Researcher: Which surface does this nanobody cover on its target, a SnoaL-like polyketide cyclase from Bacteroidota?

The target sequence is: MSNKRELDNLSPVEKVLHFWNNVWSPPYNLDLIDELMVEDFIITNSGKDIIGRDNFKAWVAGFLKTVTDSKLENLEIFESKDGTRVVSRWKFTGYHNGMFGITPNGKPIELTGTAIWEIRDNKLAHNWVERSAFEVYKQLI

The starting design is: EVQLVESGGGLVQAGGSLRLSCVASGITSFDEMSAWYRQPPGNERDWVATIFGSETLDADSVKGRFTVSRDNAKNTLYLQMNSLEPEDTATYYCWDEFIQIWGQGTLVTVSS

Folding the sequences together gives this model.
Amino acid sequence: MSNKRELDNLSPVEKVLHFWNNVWSPPYNLDLIDELMVEDFIITNSGKDIIGRDNFKAWVAGFLKTVTDSKLENLEIFESKDGTRVVSRWKFTGYHNGMFGITPNGKPIELTGTAIWEIRDNKLAHNWVERSAFEVYKQLI
Amino acid sequence: EVQLVESGGGLVQAGGSLRLSCVASGITSFDEMSAWYRQPPGNERDWVATIFGSETLDADSVKGRFTVSRDNAKNTLYLQMNSLEPEDTATYYCWDEFIQIWGQGTLVTVSS
Repeated sequence: MSNKRELDNLSPVEKVLHFWNNVWSPPYNLDLIDELMVEDFIITNSGKDIIGRDNFKAWVAGFLKTVTDSKLENLEIFESKDGTRVVSRWKFTGYHNGMFGITPNGKPIELTGTAIWEIRDNKLAHNWVERSAFEVYKQLI
Repeated sequence: EVQLVESGGGLVQAGGSLRLSCVASGITSFDEMSAWYRQPPGNERDWVATIFGSETLDADSVKGRFTVSRDNAKNTLYLQMNSLEPEDTATYYCWDEFIQIWGQGTLVTVSS
């Protein structure tokens, strides 16, 4: 639907919302990662990095298979005055289908997180994220 | 490419001990939350033990006998297994939340 020029015109906040609304929720359009992010994209979760846009895309694809009927709701979002940072507070819901390597049982899950995004070259360049992964993990084991 | 490689399995007599190792290869290190699972022959994979920061959680079936630990300098997760019983026979796997892959596992066989 959107072409490259239309995505380039999105504000920093709009880029992050477009990612959240279309990749982590239906229609789960993973190709948007190629359009929205720089090739050397990094996600840092609790101090551990996945380096590279392609590696991140593969990680997202894998995670999405572990939760059925998943969706992400953005609770709060704003950008820095210079547009180089976006802060997003979010809630991800669905049903357990293999999260954390645990045998699927269809239990409803609610994972929350806070992310800081870096904007570079008019694209998403880095995501620092903290998630309630351990609390969800304890509920599922 | 990131891979998890488990080792240290083998045949041991009941009452014996083994130490399993799991090395993450590549440039990624273990996440703060890492775990061991096991799959007994003909059964589904079961959770064994988890380390999160300095805290550990153990399945009831292994409490007091198994200890999970991590050496960040060596990028290695360990499982010390003591007082082994025949029901501990399984293929043991390590797992890390951020890596999201399974290795080939390491087979532990405990004879009576």

Modeller: It spans a strand-and-loop stretch around target K48, a helix bearing F134 and Y137, the loop around F100, and helical W59. Numbering runs sequentially along each chain, with no antibody scheme. The structures and binding effects here may be plausible, but all are computed, not measured.

Researcher: What does F30L do, in CDR1?

Modeller: Binder F30 hydrogen-bonds to target K48 through the backbone. Predicted affinity is about the same with leucine. That bond persists, probably because it needs no particular side chain, although binder Y37 loses its bond to target Y137. The starting sequence remains the working design.

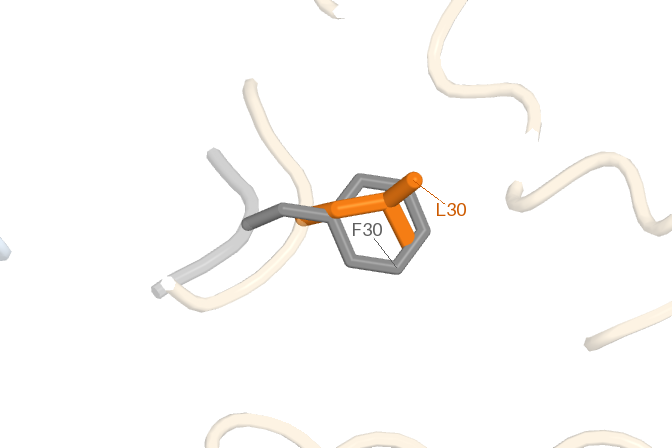
F30L is shown with no target residue near enough to draw; close-ups use gray for the old side chain, orange for the new and blue for the target. The close-ups each come from a single predicted structure, whose polar contacts are dashed; the text counts only contacts that most of the models share.

Researcher: And E32G, in the same loop?

Modeller: Binder E32 has no stable contact with the target. The variant outperforms in silico and becomes the working design. Glycine makes no stable contact either, and small shifts elsewhere do not explain the gain. Perhaps the loop settles more easily without a side chain here.

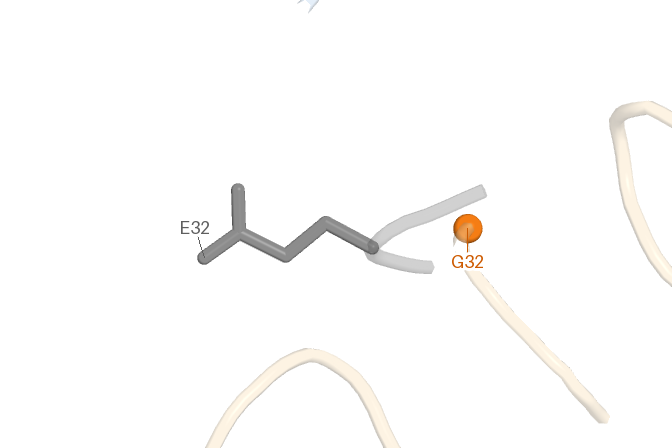
E32G is shown with no target residue near enough to draw.

Researcher: How about T50V, in CDR2?

Modeller: Binder T50 lies against target Y137 and hydrogen-bonds to it. With valine the modelled interaction gets stronger, so the replacement is kept. V50 gives up that bond but touches both F134 and Y137, while binder D96 gains a salt bridge to target K48. A methyl group may suit this aromatic patch better than a hydroxyl.

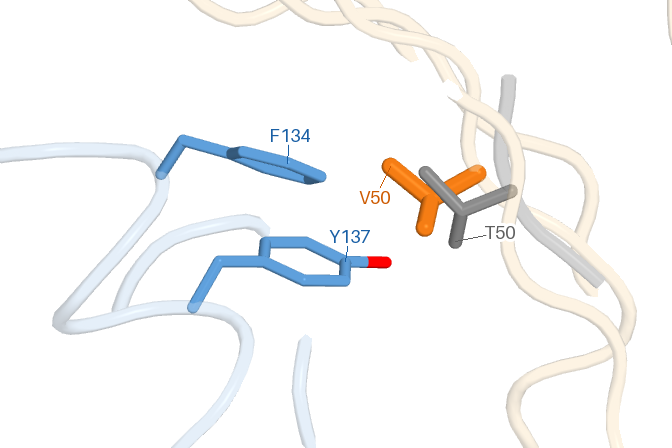
T50V is shown with target F134 and Y137.

Researcher: What happens with I99F, in CDR3?

Modeller: Binder I99 makes no lasting contact. Predicted affinity is higher with phenylalanine, which joins E32G and T50V in the working design. F99 rests on target K48 and I50, and binder D31 gains a backbone hydrogen bond to K48 as S29 loses one. The benefit plausibly comes from covering nonpolar surface that isoleucine misses.

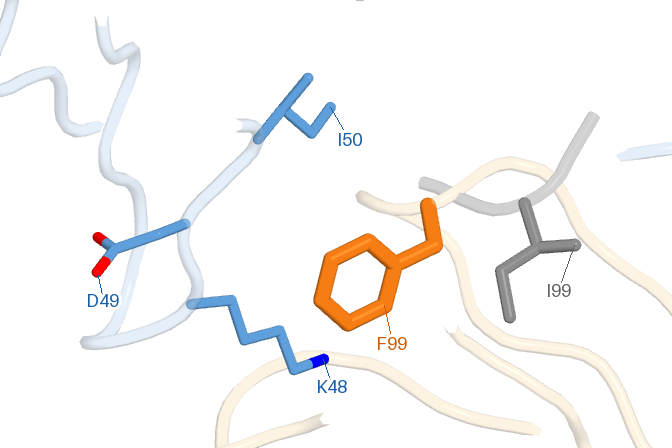
I99F is shown with target K48, D49 and I50.

Researcher: What about E97W, also in CDR3?

Modeller: Binder E97 forms a salt bridge with target R131 and touches F100 and A133. The modelled interaction gets much weaker, so glutamate stays. Tryptophan keeps the packing and reaches target F63, but the salt bridge disappears, and binder W95 leaves target Y137. Extra nonpolar contact apparently cannot make up for the charge pairing.

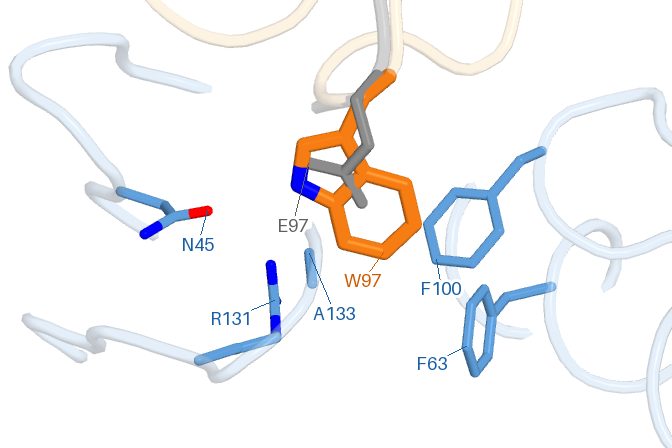
E97W is shown with target N45, F63, F100, R131 and A133.

Researcher: How does T28L fare, in CDR1?

Modeller: Binder T28 only grazes target G47. The variant underperforms badly in silico and is dropped. Leucine finds no stable partner, and the backbone bond to target K48 passes from binder D31 to S29. The loop may be rearranging, though the contacts hardly explain so large a loss.

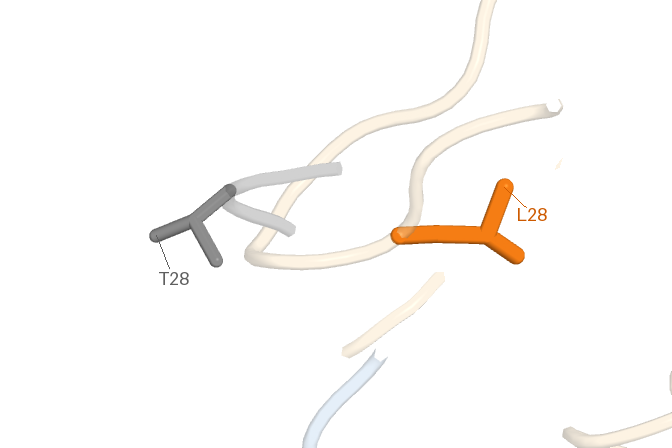
T28L is shown with the old binder overlaid on the new pose and no target residue near enough to draw.

Researcher: And M33E?

Modeller: Binder M33, in CDR1, nestles among target F100, A133, F134 and Y137. The replacement is predicted to be very harmful and is not kept. No reliable pose emerges, so new contacts cannot be described. Burying a charge among these largely nonpolar side chains would probably be costly.

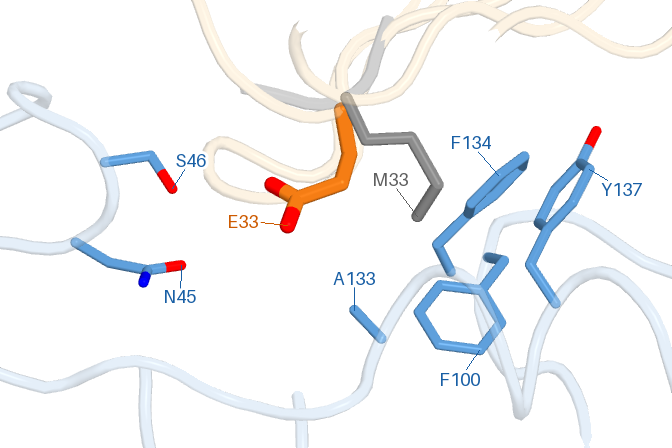
M33E is shown with target N45, S46, F100, A133, F134 and Y137.

Researcher: What comes of S29V?

Modeller: Binder S29, in CDR1, sits against target G47. Predicted affinity is far lower with valine, so serine stays. V29 has a backbone hydrogen bond to target K48, but the G47 contact and binder D31's bond to K48 are gone. A branched side chain may fit this turn of the target poorly.

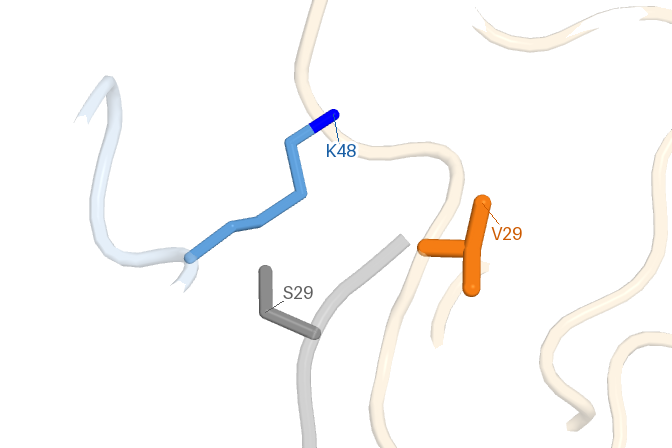
S29V is shown with target K48, the old binder overlaid on the new pose.

Researcher: Back in CDR3, what does F98Y do?

Modeller: Binder F98 contacts target I43, N45, K48, I50 and W59, with a backbone hydrogen bond to W59. Tyrosine makes the modelled interaction much weaker and is discarded. Y98 keeps that bond and adds one to target S46, but no longer packs against I43, I50 or W59. The hydroxyl seems to draw the ring away from its hydrophobic seat.

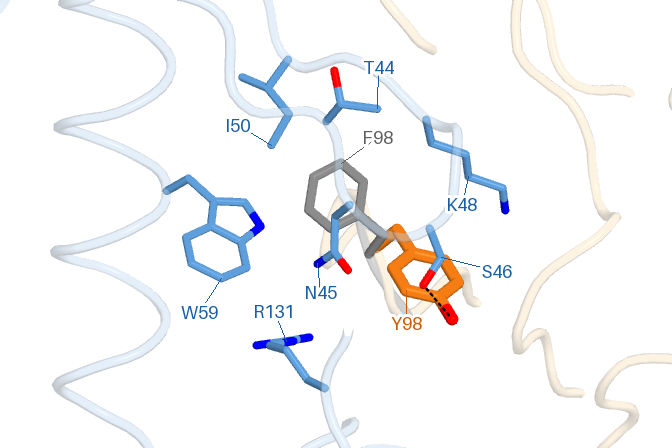
F98Y is shown with target T44, N45, S46, K48, I50, W59 and R131.

Researcher: And the same replacement next door, F99Y?

Modeller: Binder F99 leans on target K48 and I50. Here tyrosine is predicted to be harmless, with no clear gain, so the working design stands. Y99 touches the same residues, suggesting that this position has room for a hydroxyl.

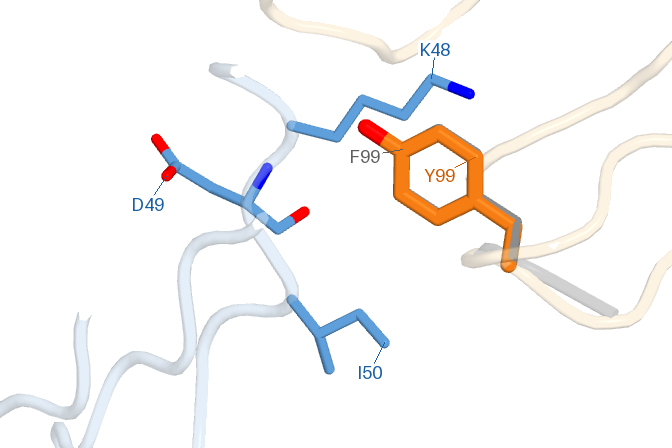
F99Y is shown with target K48, D49 and I50.

Researcher: What about F52A, in CDR2?

Modeller: Binder F52 touches target F134. Predicted affinity is essentially unchanged, and phenylalanine is retained. Alanine still reaches F134, so the ring probably adds little, perhaps because binder M33, V50 and L57 also cover that residue.

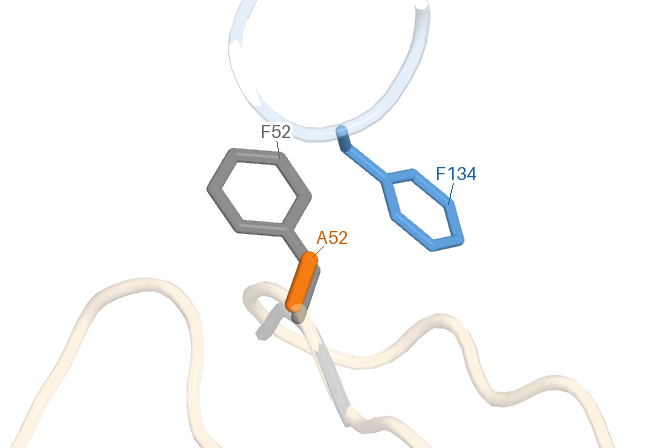
F52A is shown with target F134.

Researcher: How does F98M compare?

Modeller: Binder F98, again, sits among target I43, N45, K48, I50 and W59. Methionine underperforms in silico and is not adopted. It preserves the backbone bond and most of the packing, but not the packing against W59. Both replacements here lose that contact, which suggests that it matters.

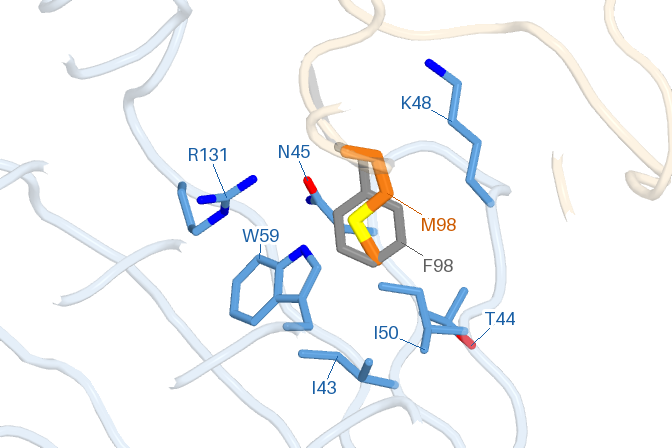
F98M is shown with target I43, T44, N45, K48, I50, W59 and R131.

Researcher: And F99L?

Modeller: Binder F99 covers target K48 and I50. With leucine the modelled interaction holds about level, so F99 stays. L99 covers both too, and binder I27 and D96 gain packing against K48. Reaching this patch seems to count for more than being aromatic.

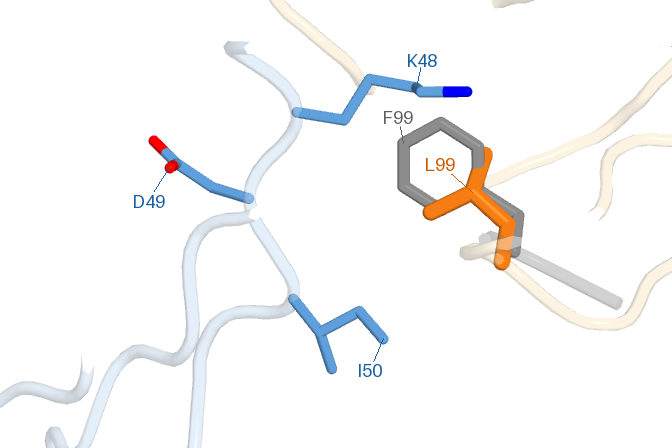
F99L is shown with target K48, D49 and I50.

Researcher: Returning to CDR1, what does G32L do?

Modeller: Binder G32 just brushes target S46 and K48. Leucine is predicted to be strongly harmful and is rejected. It presses on S46, while the backbone bond to K48 moves from binder D31 to S29. Its bulk may push the loop out of position.

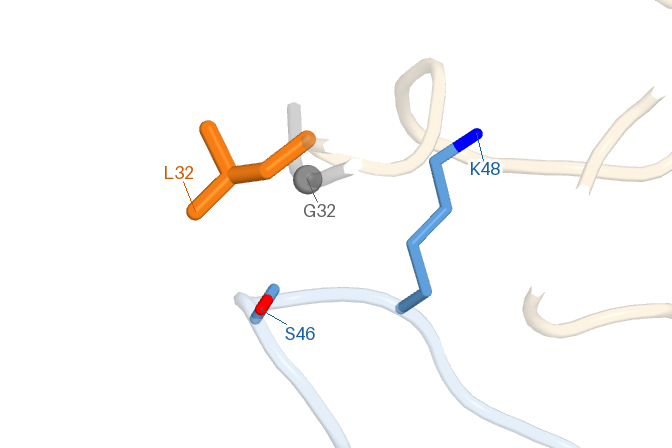
G32L is shown with target S46 and K48.

Researcher: What about G32S?

Modeller: The starting point is again binder G32, lightly touching target S46 and K48. Predicted affinity is lower, though less so than with leucine, and glycine stays. Serine touches K48 and hydrogen-bonds to it, yet the same shift from binder D31 to S29 appears. Since glutamate also trails glycine, the position may need minimal size or glycine's backbone freedom.

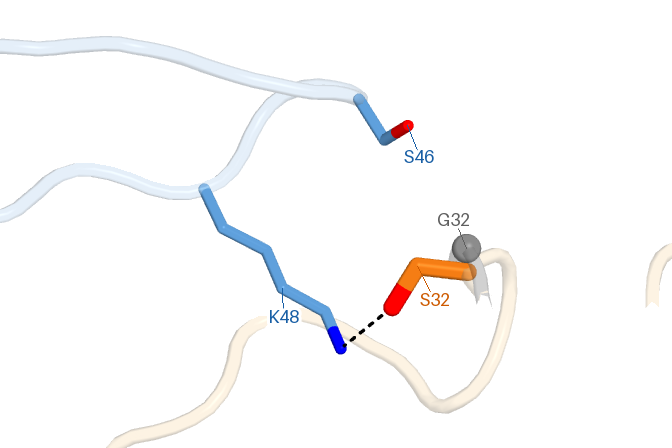
G32S is shown with target S46 and K48.

Researcher: And T28P?

Modeller: Binder T28 makes only glancing contact with target G47. The modelled interaction gets weaker, so threonine remains. Proline meets target K48, and binder F99 picks up target D49, but these gains do not account for a loss. As with leucine, an effect on loop shape is possible.

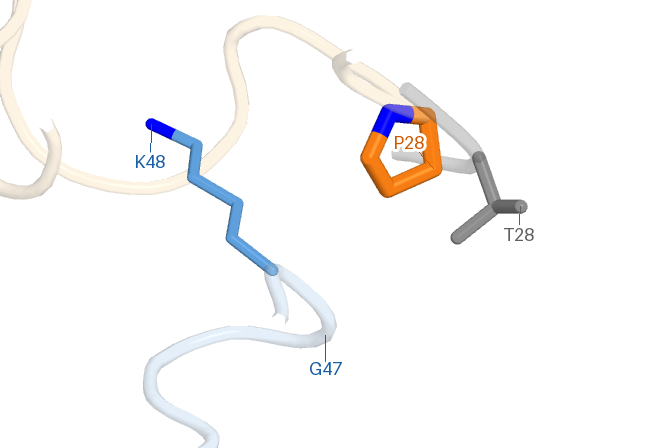
T28P is shown with target G47 and K48.

Researcher: Which design is best overall?

Modeller: The one carrying E32G+T50V+I99F. It far outperforms the start in silico, and its interface is confidently predicted.

Its sequence is: EVQLVESGGGLVQAGGSLRLSCVASGITSFDGMSAWYRQPPGNERDWVAVIFGSETLDADSVKGRFTVSRDNAKNTLYLQMNSLEPEDTATYYCWDEFFQIWGQGTLVTVSS

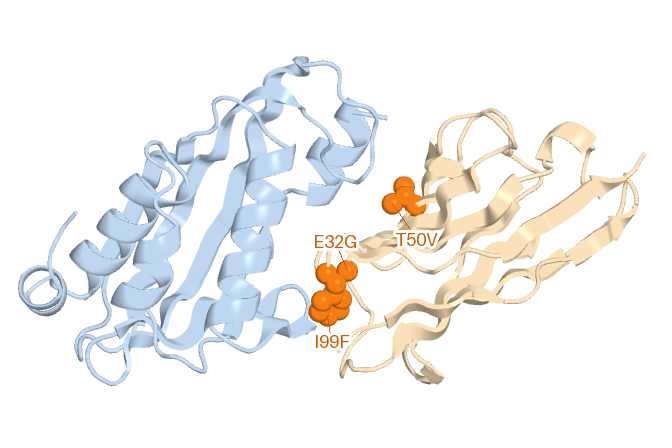
The whole final complex is shown with the target pale blue, the binder pale orange and side chains that differ from the start as orange spheres.

Researcher: So what does this target want from a binder?

Modeller: The predictions favor nonpolar side chains against the target's F134 and Y137 helix, supplied by binder M33 and V50, while the ring at binder 52 seems dispensable. In CDR3 they favor glutamate at 97 to pair with target R131, and phenylalanine at 98 against target I43, I50 and W59. Binder 99 should reach target K48 and I50, which phenylalanine, tyrosine and leucine do about equally well. In CDR1 they favor keeping T28, S29 and G32, with D31 bonded through the backbone to target K48.

They argue against a negative charge at binder 33, trading the salt bridge at 97 for bulk, tyrosine or methionine at 98, and larger or more rigid residues at 28, 29 and 32. A new hydrogen bond is no guarantee of improvement: Y98 and S32 each add one, and both lower predicted affinity.